The target is an AraC family transcriptional regulator from Phytoactinopolyspora, possibly just one domain of it.

Target sequence: MLDDAIGPDGQPVPDLELDLDVPDYVEHALRIIHKNPTEVISTAQLAQQVSIGERSLQLRFKRHLGVTPMAYVRAVRLDRIREILIDSRPGHGPTLDRISREWGFNHYGHFAAEYRNRFGERPNETLRRRPDATAT

Starting nanobody, numbered sequentially along the chain: EVQLQESGGGLVQAGGSLRLSCAASGSISGAILVGWYRQAPGKQREVVAVIILGGSINYVDSVKGRFTISRDNAKNTVYLQMNSLKPEDTAVYYCNVRQFRGSITNEWGKGTLVTVSS

Predicted structure:
């Protein structure tokens, strides 16, 4: 039971052991996010789309996924940016400033910091990598 | 389905150190959670350390200050540096990765045994 873990002293333990049996509306929210992450602009909007209260969605994301809904959305956006950068040819890809704004990041410096925190390299370092010539 | 392979376990004296590695057969950069769990003989599997999406790191209280989880997304590898080991840390250590791939998936490694002797 996700809510019922009690420690040896009768205190609740952290819910760090996620159960794959998350509520259907959480999985629905994840599908919405992954389909069009730039169209998910607030937790309230997402909660409405899956027919629950905003606070409930916040609590379930924290309990089951360990992050807030908008933190999850930003992570998906960063993943999509990285996919684009990996597939870009040097000199022919989008500018980093333009792509960050297209994916909803208002400040390049904050975007670059979040990107580095997630991937361990800066966006321009990803862009300088060249895919294997035989890769598809 | 990502396959996970742990390494680095073994026998160590109390106060010693070990570094566990978990190599994934595919990308784990988008994982919701990567982490280490352990199971001592006769006990339930418990969380040791996790990295949550967004970079937050959580440890069980008994290992705080002694263990450090890290990851290298370019190598699809998760690490657990274990210092100041105690006999109570003796367990099989399991790597865990949770991802969303149309649904939430929960992948486990086969485990690596850590034995800490007095």
């Amino acid at each position: 039971m996700l809510d019922d873990a009690i420690g040896p002293d009768g205190q609740p333990v952290p819910d760090l052991e996620l159960d794959l049996d998350v509520p259907d509306y959480v999985e629905h929210a994840l599908r919405i996010i992954h389909k069009n992450p730039t169209e998910v602009i607030s937790t309230a909007q997402l909660a409405q789309q899956v027919s629950i209260g905003e606070r409930s969605l916040q609590l379930r994301f924290k309990r089951h996924l360990g992050v807030t809904p908008m933190a999850y959305v930003r992570a998906v956006r960063l993943d999509r940016i990285r996919e684009i950068l990996i597939d870009s040819r040097p000199g022919h890809g989008p500018t980093l400033d333009r792509i960050s704004r297209e994916w909803g990041f208002n400040h390049y410096g904050h975007f670059a910091a979040e990107y580095r925190n997630r991937f361990g390299e800066r966006p321009n370092e990803t862009l300088r990598r060249r895919p294997d010539a035989t890769a598809t | 389905e990502v396959q996970l392979q742990e390494s680095g376990g073994g026998l160590v004296q109390a106060g010693g150190s070990l570094r566990l590695s978990c190599a994934a057969s595919g990308s784990i950069s988008g994982a919701i959670l990567v982490g280490w769990y352990r199971q001592a003989p006769g006990k339930q599997r418990e969380v040791v350390a996790v990295i949550i999406l967004g970079g937050s790191i959580n440890y069980v209280d008994s290992v705080k200050g002694r263990f450090t989880i890290s990851r290298d997304n370019a190598k699809n590898t998760v690490y657990l540096q274990m210092n100041s080991l105690k006999p109570e840390d003796t367990a099989v250590y399991y790597c865990n990765v949770r991802q969303f791939r149309g649904s939430i998936t929960n992948e486990w490694g086969k485990g690596t045994l850590v034995t800490v002797s007095s």

All structures and outcomes here were computed, and none has been tested experimentally.

## Design 1: G30P and F100L

The pair G30P and F100L ranked lower than the starting nanobody. In CDR3, Leu100 kept the contacts Phe100 had made with the target's Leu30, Arg31 and His34. In CDR1, Gly30 had only grazed target Asp79 and Arg118, whereas Pro30 leaned on His34. The binder moved, its Ser29 lost a backbone hydrogen bond to Arg118, and its Arg71 came near that same positive residue. Rigid proline may have distorted the loop, though either mutation could be responsible.

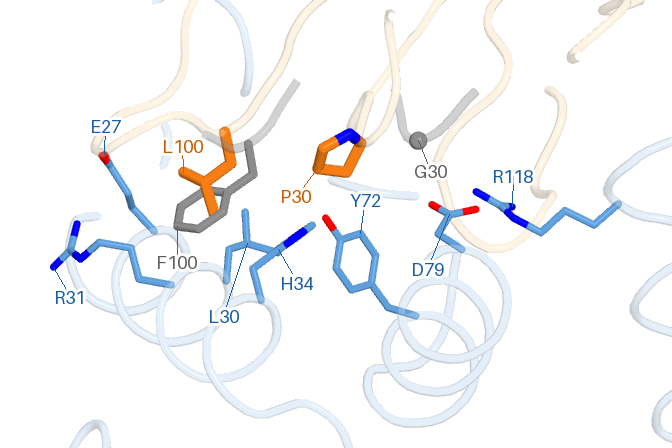
G30P and F100L near target Leu30, Arg31, His34 and Arg118, with old side chains gray, new ones orange and target residues blue. Each close-up shows one of several predicted models, with close polar atoms joined by dashes; the text goes by what most predictions agree on, which may be fewer bonds.

## Design 2: I104K

I104K came out behind in the prediction. Ile104 in CDR3 had rested against the target's Val22 and Leu30, but with lysine the binder could not be placed reliably. A charge probably suited this hydrophobic patch poorly.

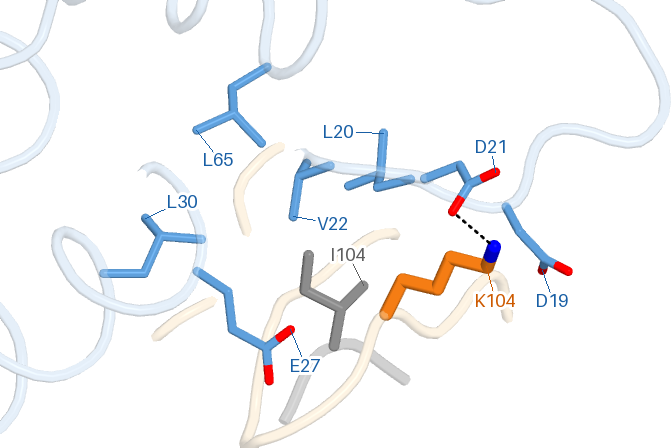
I104K with target Val22, Glu27 and Leu30.

## Design 3: I52V and F100V

Together, I52V and F100V were inferior by the score. Residue 52 in CDR2 traded target Gly66 for Leu65, while Val100 reached Leu30 and His34 but no longer Arg31. The binder repositioned, and its Leu53 lost target Val67 and Ala75. Both side chains had shrunk, so looser packing is a plausible cause.

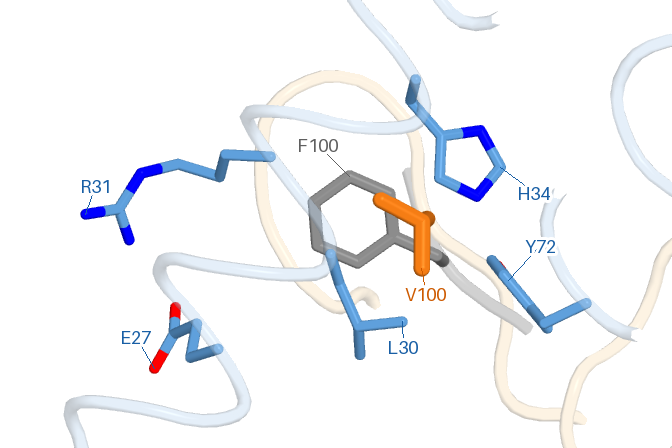
F100V with target Leu30, Arg31 and His34.

## Design 4: S29T and F100L

Combining S29T with F100L was predicted to destabilize the complex. Ser29 had contacted target Phe119 and hydrogen bonded to Arg118 through its backbone, and Phe100 had covered Leu30, Arg31 and His34. No dependable binding geometry emerged, leaving no new contacts to explain the result.

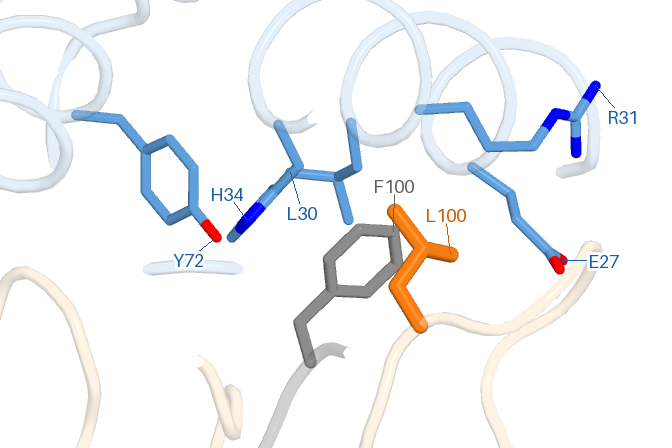
F100L beside target Leu30, Arg31 and His34.

## Design 5: I32F and F100T

With I32F and F100T, the design ranked far lower. Ile32 in CDR1 had sat against target Leu65 and Tyr72, and the mutant's placement was too uncertain to interpret. A bulky ring at 32 may have crowded that site, or small, polar threonine may have left Phe100's patch uncovered.

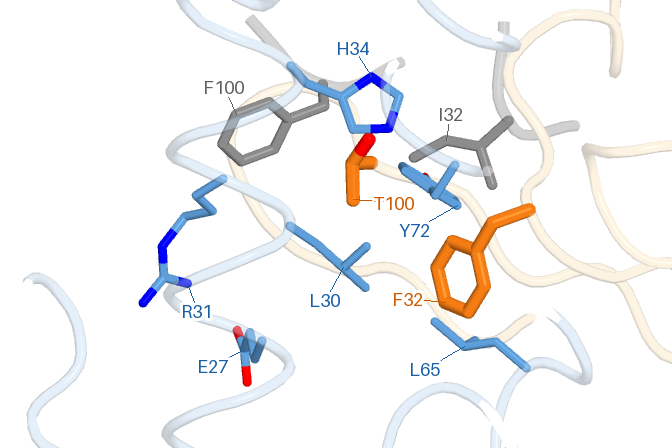
I32F and F100T among target Leu30, His34, Leu65 and Tyr72.

## Design 6: L53I

L53I came out ahead of the starting nanobody in the prediction and became the best design so far. Like leucine, Ile53 nestled against target Val67, Tyr72 and Ala75, but the binder settled differently and the backbone at 53 gained a hydrogen bond to Arg118. That bond, added without sacrificing hydrophobic contact, may explain the gain.

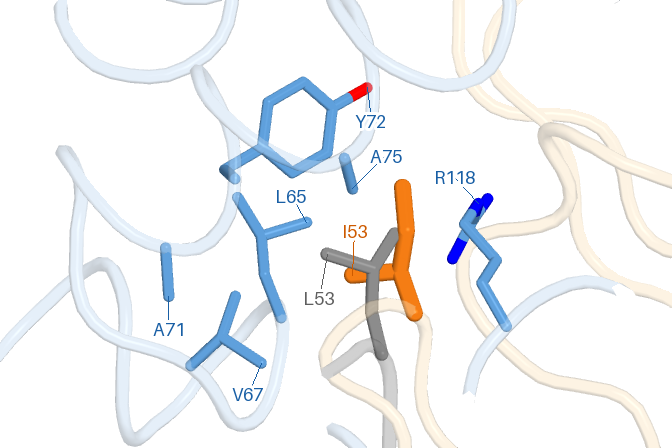
L53I with target Val67, Tyr72, Ala75 and Arg118.

## Design 7: I32A

I32A ranked about level with the best design so far and was not kept. Alanine still touched target Leu65, as isoleucine had. The binder shifted, bringing its Ile104 against Glu27 and Leu65 but losing the Ile53 hydrogen bond and a contact with Leu16. These changes may have cancelled out.

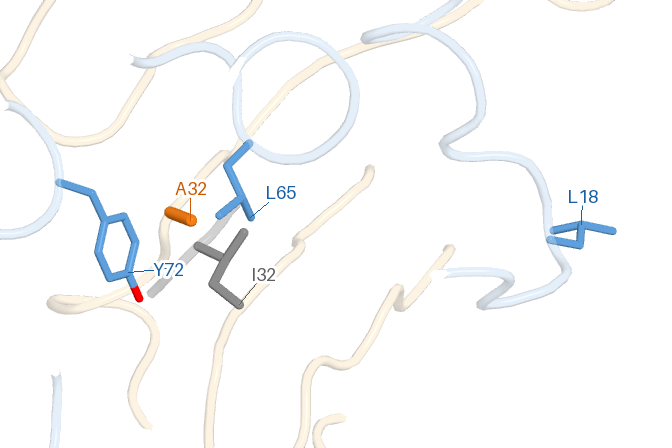
I32A next to target Leu18, Leu65 and Tyr72.

## Design 8: S29A and V50I

S29A with V50I was superior by the score, and both mutations were carried forward. Ala29 gave up serine's backbone hydrogen bond to target Arg118. In CDR2, Ile50 made solid contact with target Leu16, which the shorter valine had only brushed. Binder Ser56 and Asn58 also met Pro14, although Leu33 lost Leu18. Closer packing along this target loop could account for the gain, but neither mutation was tested alone.

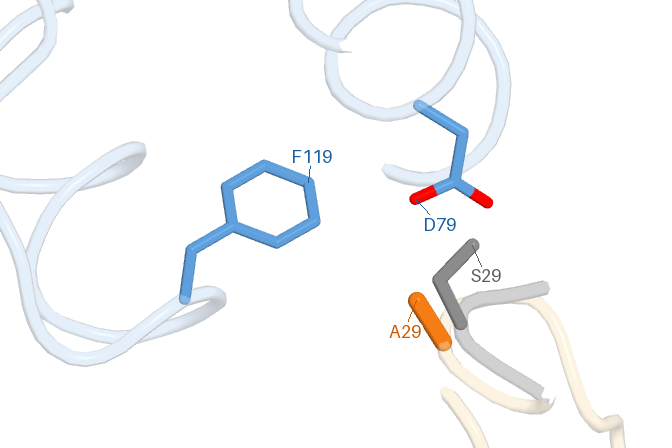
S29A near target Asp79 and Phe119.

## Design 9: S56P

The S56P mutation fell behind the best design so far in the prediction. Ser56 in CDR2 had lain against target Pro14, which proline scarcely reached. Binder Asn58 lost Val13 and a hydrogen bond to the Pro14 backbone, the Ile53 bond to Arg118 disappeared, and binder Arg71 approached Arg118's like charge. Proline probably constrained CDR2 unfavorably.

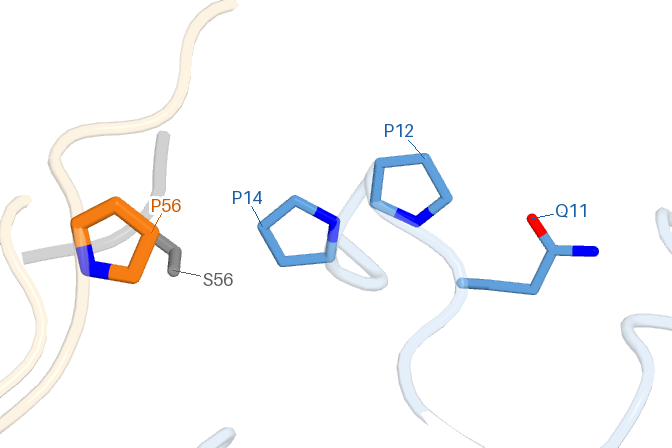
S56P with target Gln11, Pro12 and Pro14.

## Design 10: G54N

G54N ranked higher and was adopted. Gly54 in CDR2 had hardly met target Val67, while asparagine supplied a side chain that lay against it. The added surface contact was the likely benefit.

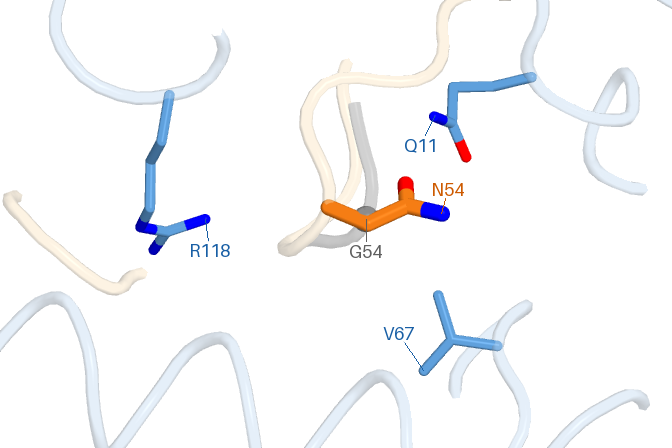
G54N with target Gln11, Val67 and Arg118.

## Design 11: L33N and I53L

L33N and the reversion I53L were predicted to stabilize the complex, giving a new best design so far. In CDR1, Asn33 largely let go of target Leu18, which binder Ile50 picked up. Leu53 kept all of isoleucine's contacts, including the Arg118 hydrogen bond, so that bond did not require isoleucine. The backbones of binder Gly30 and Ala31 also bonded to Arg118, perhaps outweighing the loss of Val67 contacts at binder positions 52 and 54. The two mutations' contributions could not be separated.

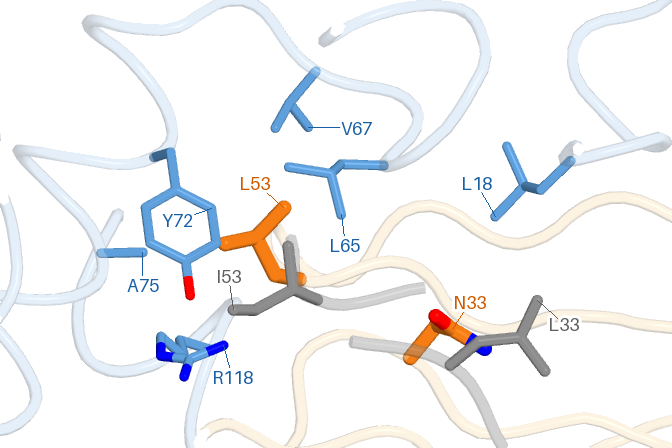
L33N and I53L with target Leu18, Val67, Tyr72, Ala75 and Arg118.

## Design 12: I104L

I104L made no real difference to the ranking and was dropped. Leucine kept the contact with target Val22 and the backbone hydrogen bond to Glu27, but missed Leu30. The site apparently tolerated either hydrophobic shape.

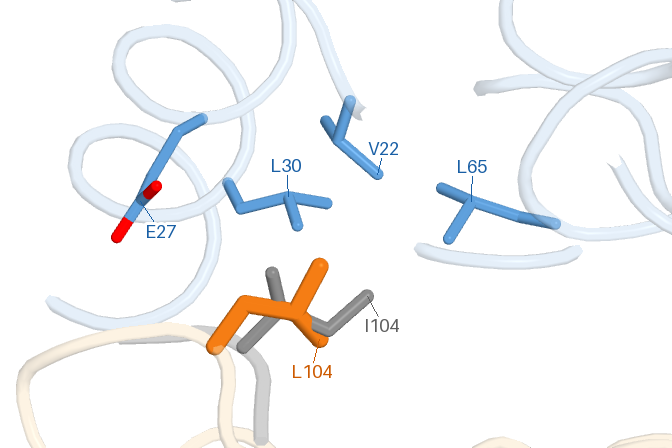
I104L with target Val22, Glu27 and Leu30.

## Design 13: N106L

By the score, N106L was roughly a tie, so asparagine stayed. Leu106 in CDR3 pressed against target Leu20, which Asn106 had only skimmed, but binder Ile104 lost Leu30. One hydrophobic contact seems to have replaced another.

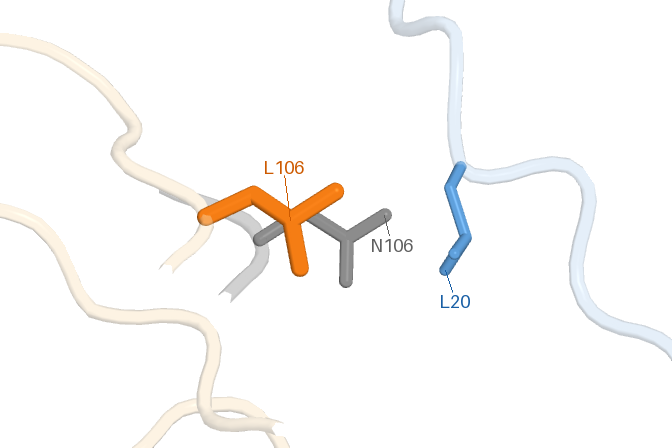
N106L beside target Leu20.

## Design 14: G30Q and I104R

The G30Q and I104R design came out behind in the prediction. Gln30 kept the backbone bond to target Arg118, touched Asp79 and hydrogen bonded to Glu83. Arg104 retained isoleucine's contacts and added a salt bridge to Glu27. However, the binder moved, its Ile50 and Val60 lost target Leu16, and its Arg98 lost Leu20. The new polar interactions apparently could not repay the lost packing.

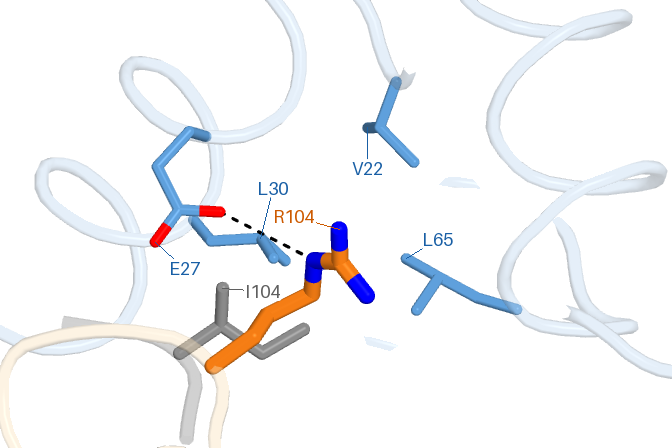
I104R with target Val22, Glu27 and Leu30.

## Design 15: N96Q and N106V

N96Q plus N106V left the prediction essentially unchanged, and neither was kept. In CDR3, Asn96 had lacked a consistent target contact, and Gln96 only brushed target Leu20. Val106 touched Leu20 as faintly as asparagine had, so the interface gained little.

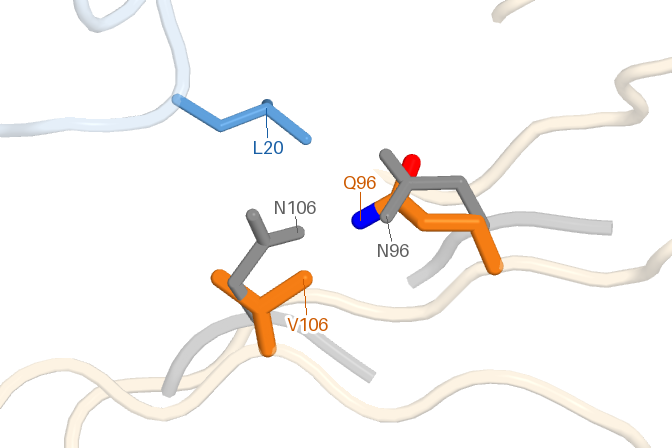
N96Q and N106V near target Leu20.

## Design 16: A31K and I52V

A31K together with I52V ranked lower than the best design so far. Lys31 preserved alanine's backbone bond to target Arg118. Val52 met Pro14 and Val67, where isoleucine had only grazed Gly66 and Val67, and binder Gly102 gained a backbone bond to Arg31. These contacts do not explain the decline, though lysine's charge near Arg118 may have been unfavorable.

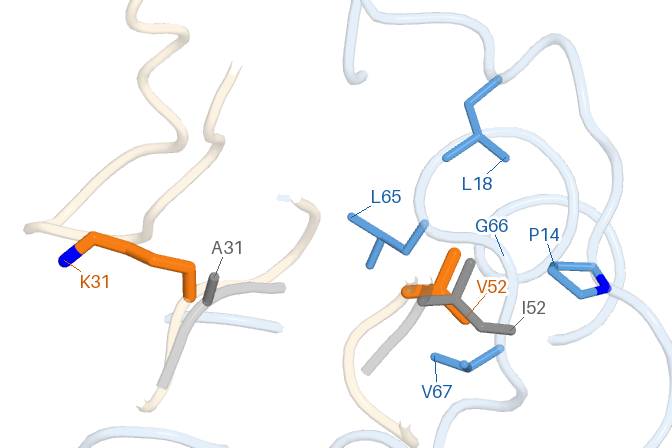
A31K and I52V, with target Pro14, Gly66 and Val67.

## The resulting nanobody

Design 11 was the best overall, ranking far higher than the start with a confidently predicted interface. It carried S29A, L33N, V50I and G54N, with leucine restored at 53.

Final sequence: EVQLQESGGGLVQAGGSLRLSCAASGSIAGAINVGWYRQAPGKQREVVAIIILNGSINYVDSVKGRFTISRDNAKNTVYLQMNSLKPEDTAVYYCNVRQFRGSITNEWGKGTLVTVSS

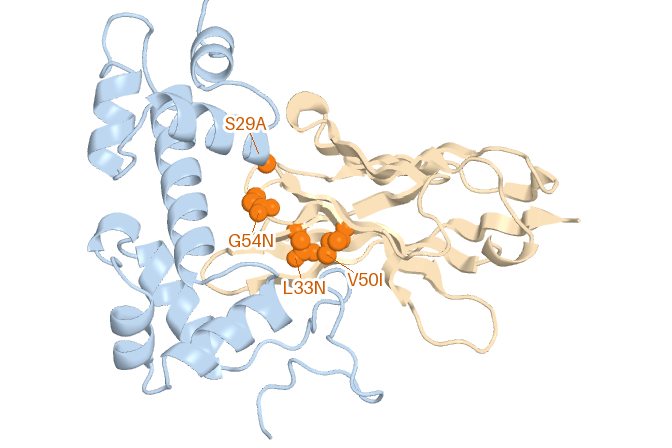
The final complex, with the target pale blue, the binder pale orange and side chains differing from the start as orange spheres.

## What this target wants

The predictions favored hydrophobic side chains over three target patches. Binder Val47, Ile50 and Val60, helped by Asn58, covered the loop around Leu16, with Ile50 also reaching Leu18. Leucine or isoleucine at binder position 53 fitted Val67, Tyr72 and Ala75. In CDR3, Phe100 covered Leu30, Arg31 and His34, while isoleucine or leucine at 104 met Val22.

The favored polar contacts mostly involved backbone atoms. Target Arg118 bonded to the binder backbone at 30, 31 and 53, and Glu27 to that at 104. Binder Arg71, Asn73 and Arg98 bonded to the target backbone at Arg118, Phe119 and His64, respectively. Binder positions 96 and 106 tolerated the mutations tried, and 32 accepted alanine.

The predictions disfavored proline at 56 and lysine at 104. Replacing Gly30 or Phe100, shortening Ile52, and adding Lys31 or Arg104 also accompanied lower rankings, but only in paired mutations, so those cautions are less certain. Extra polar bonds were not favored when they came at the expense of packing around target Leu16.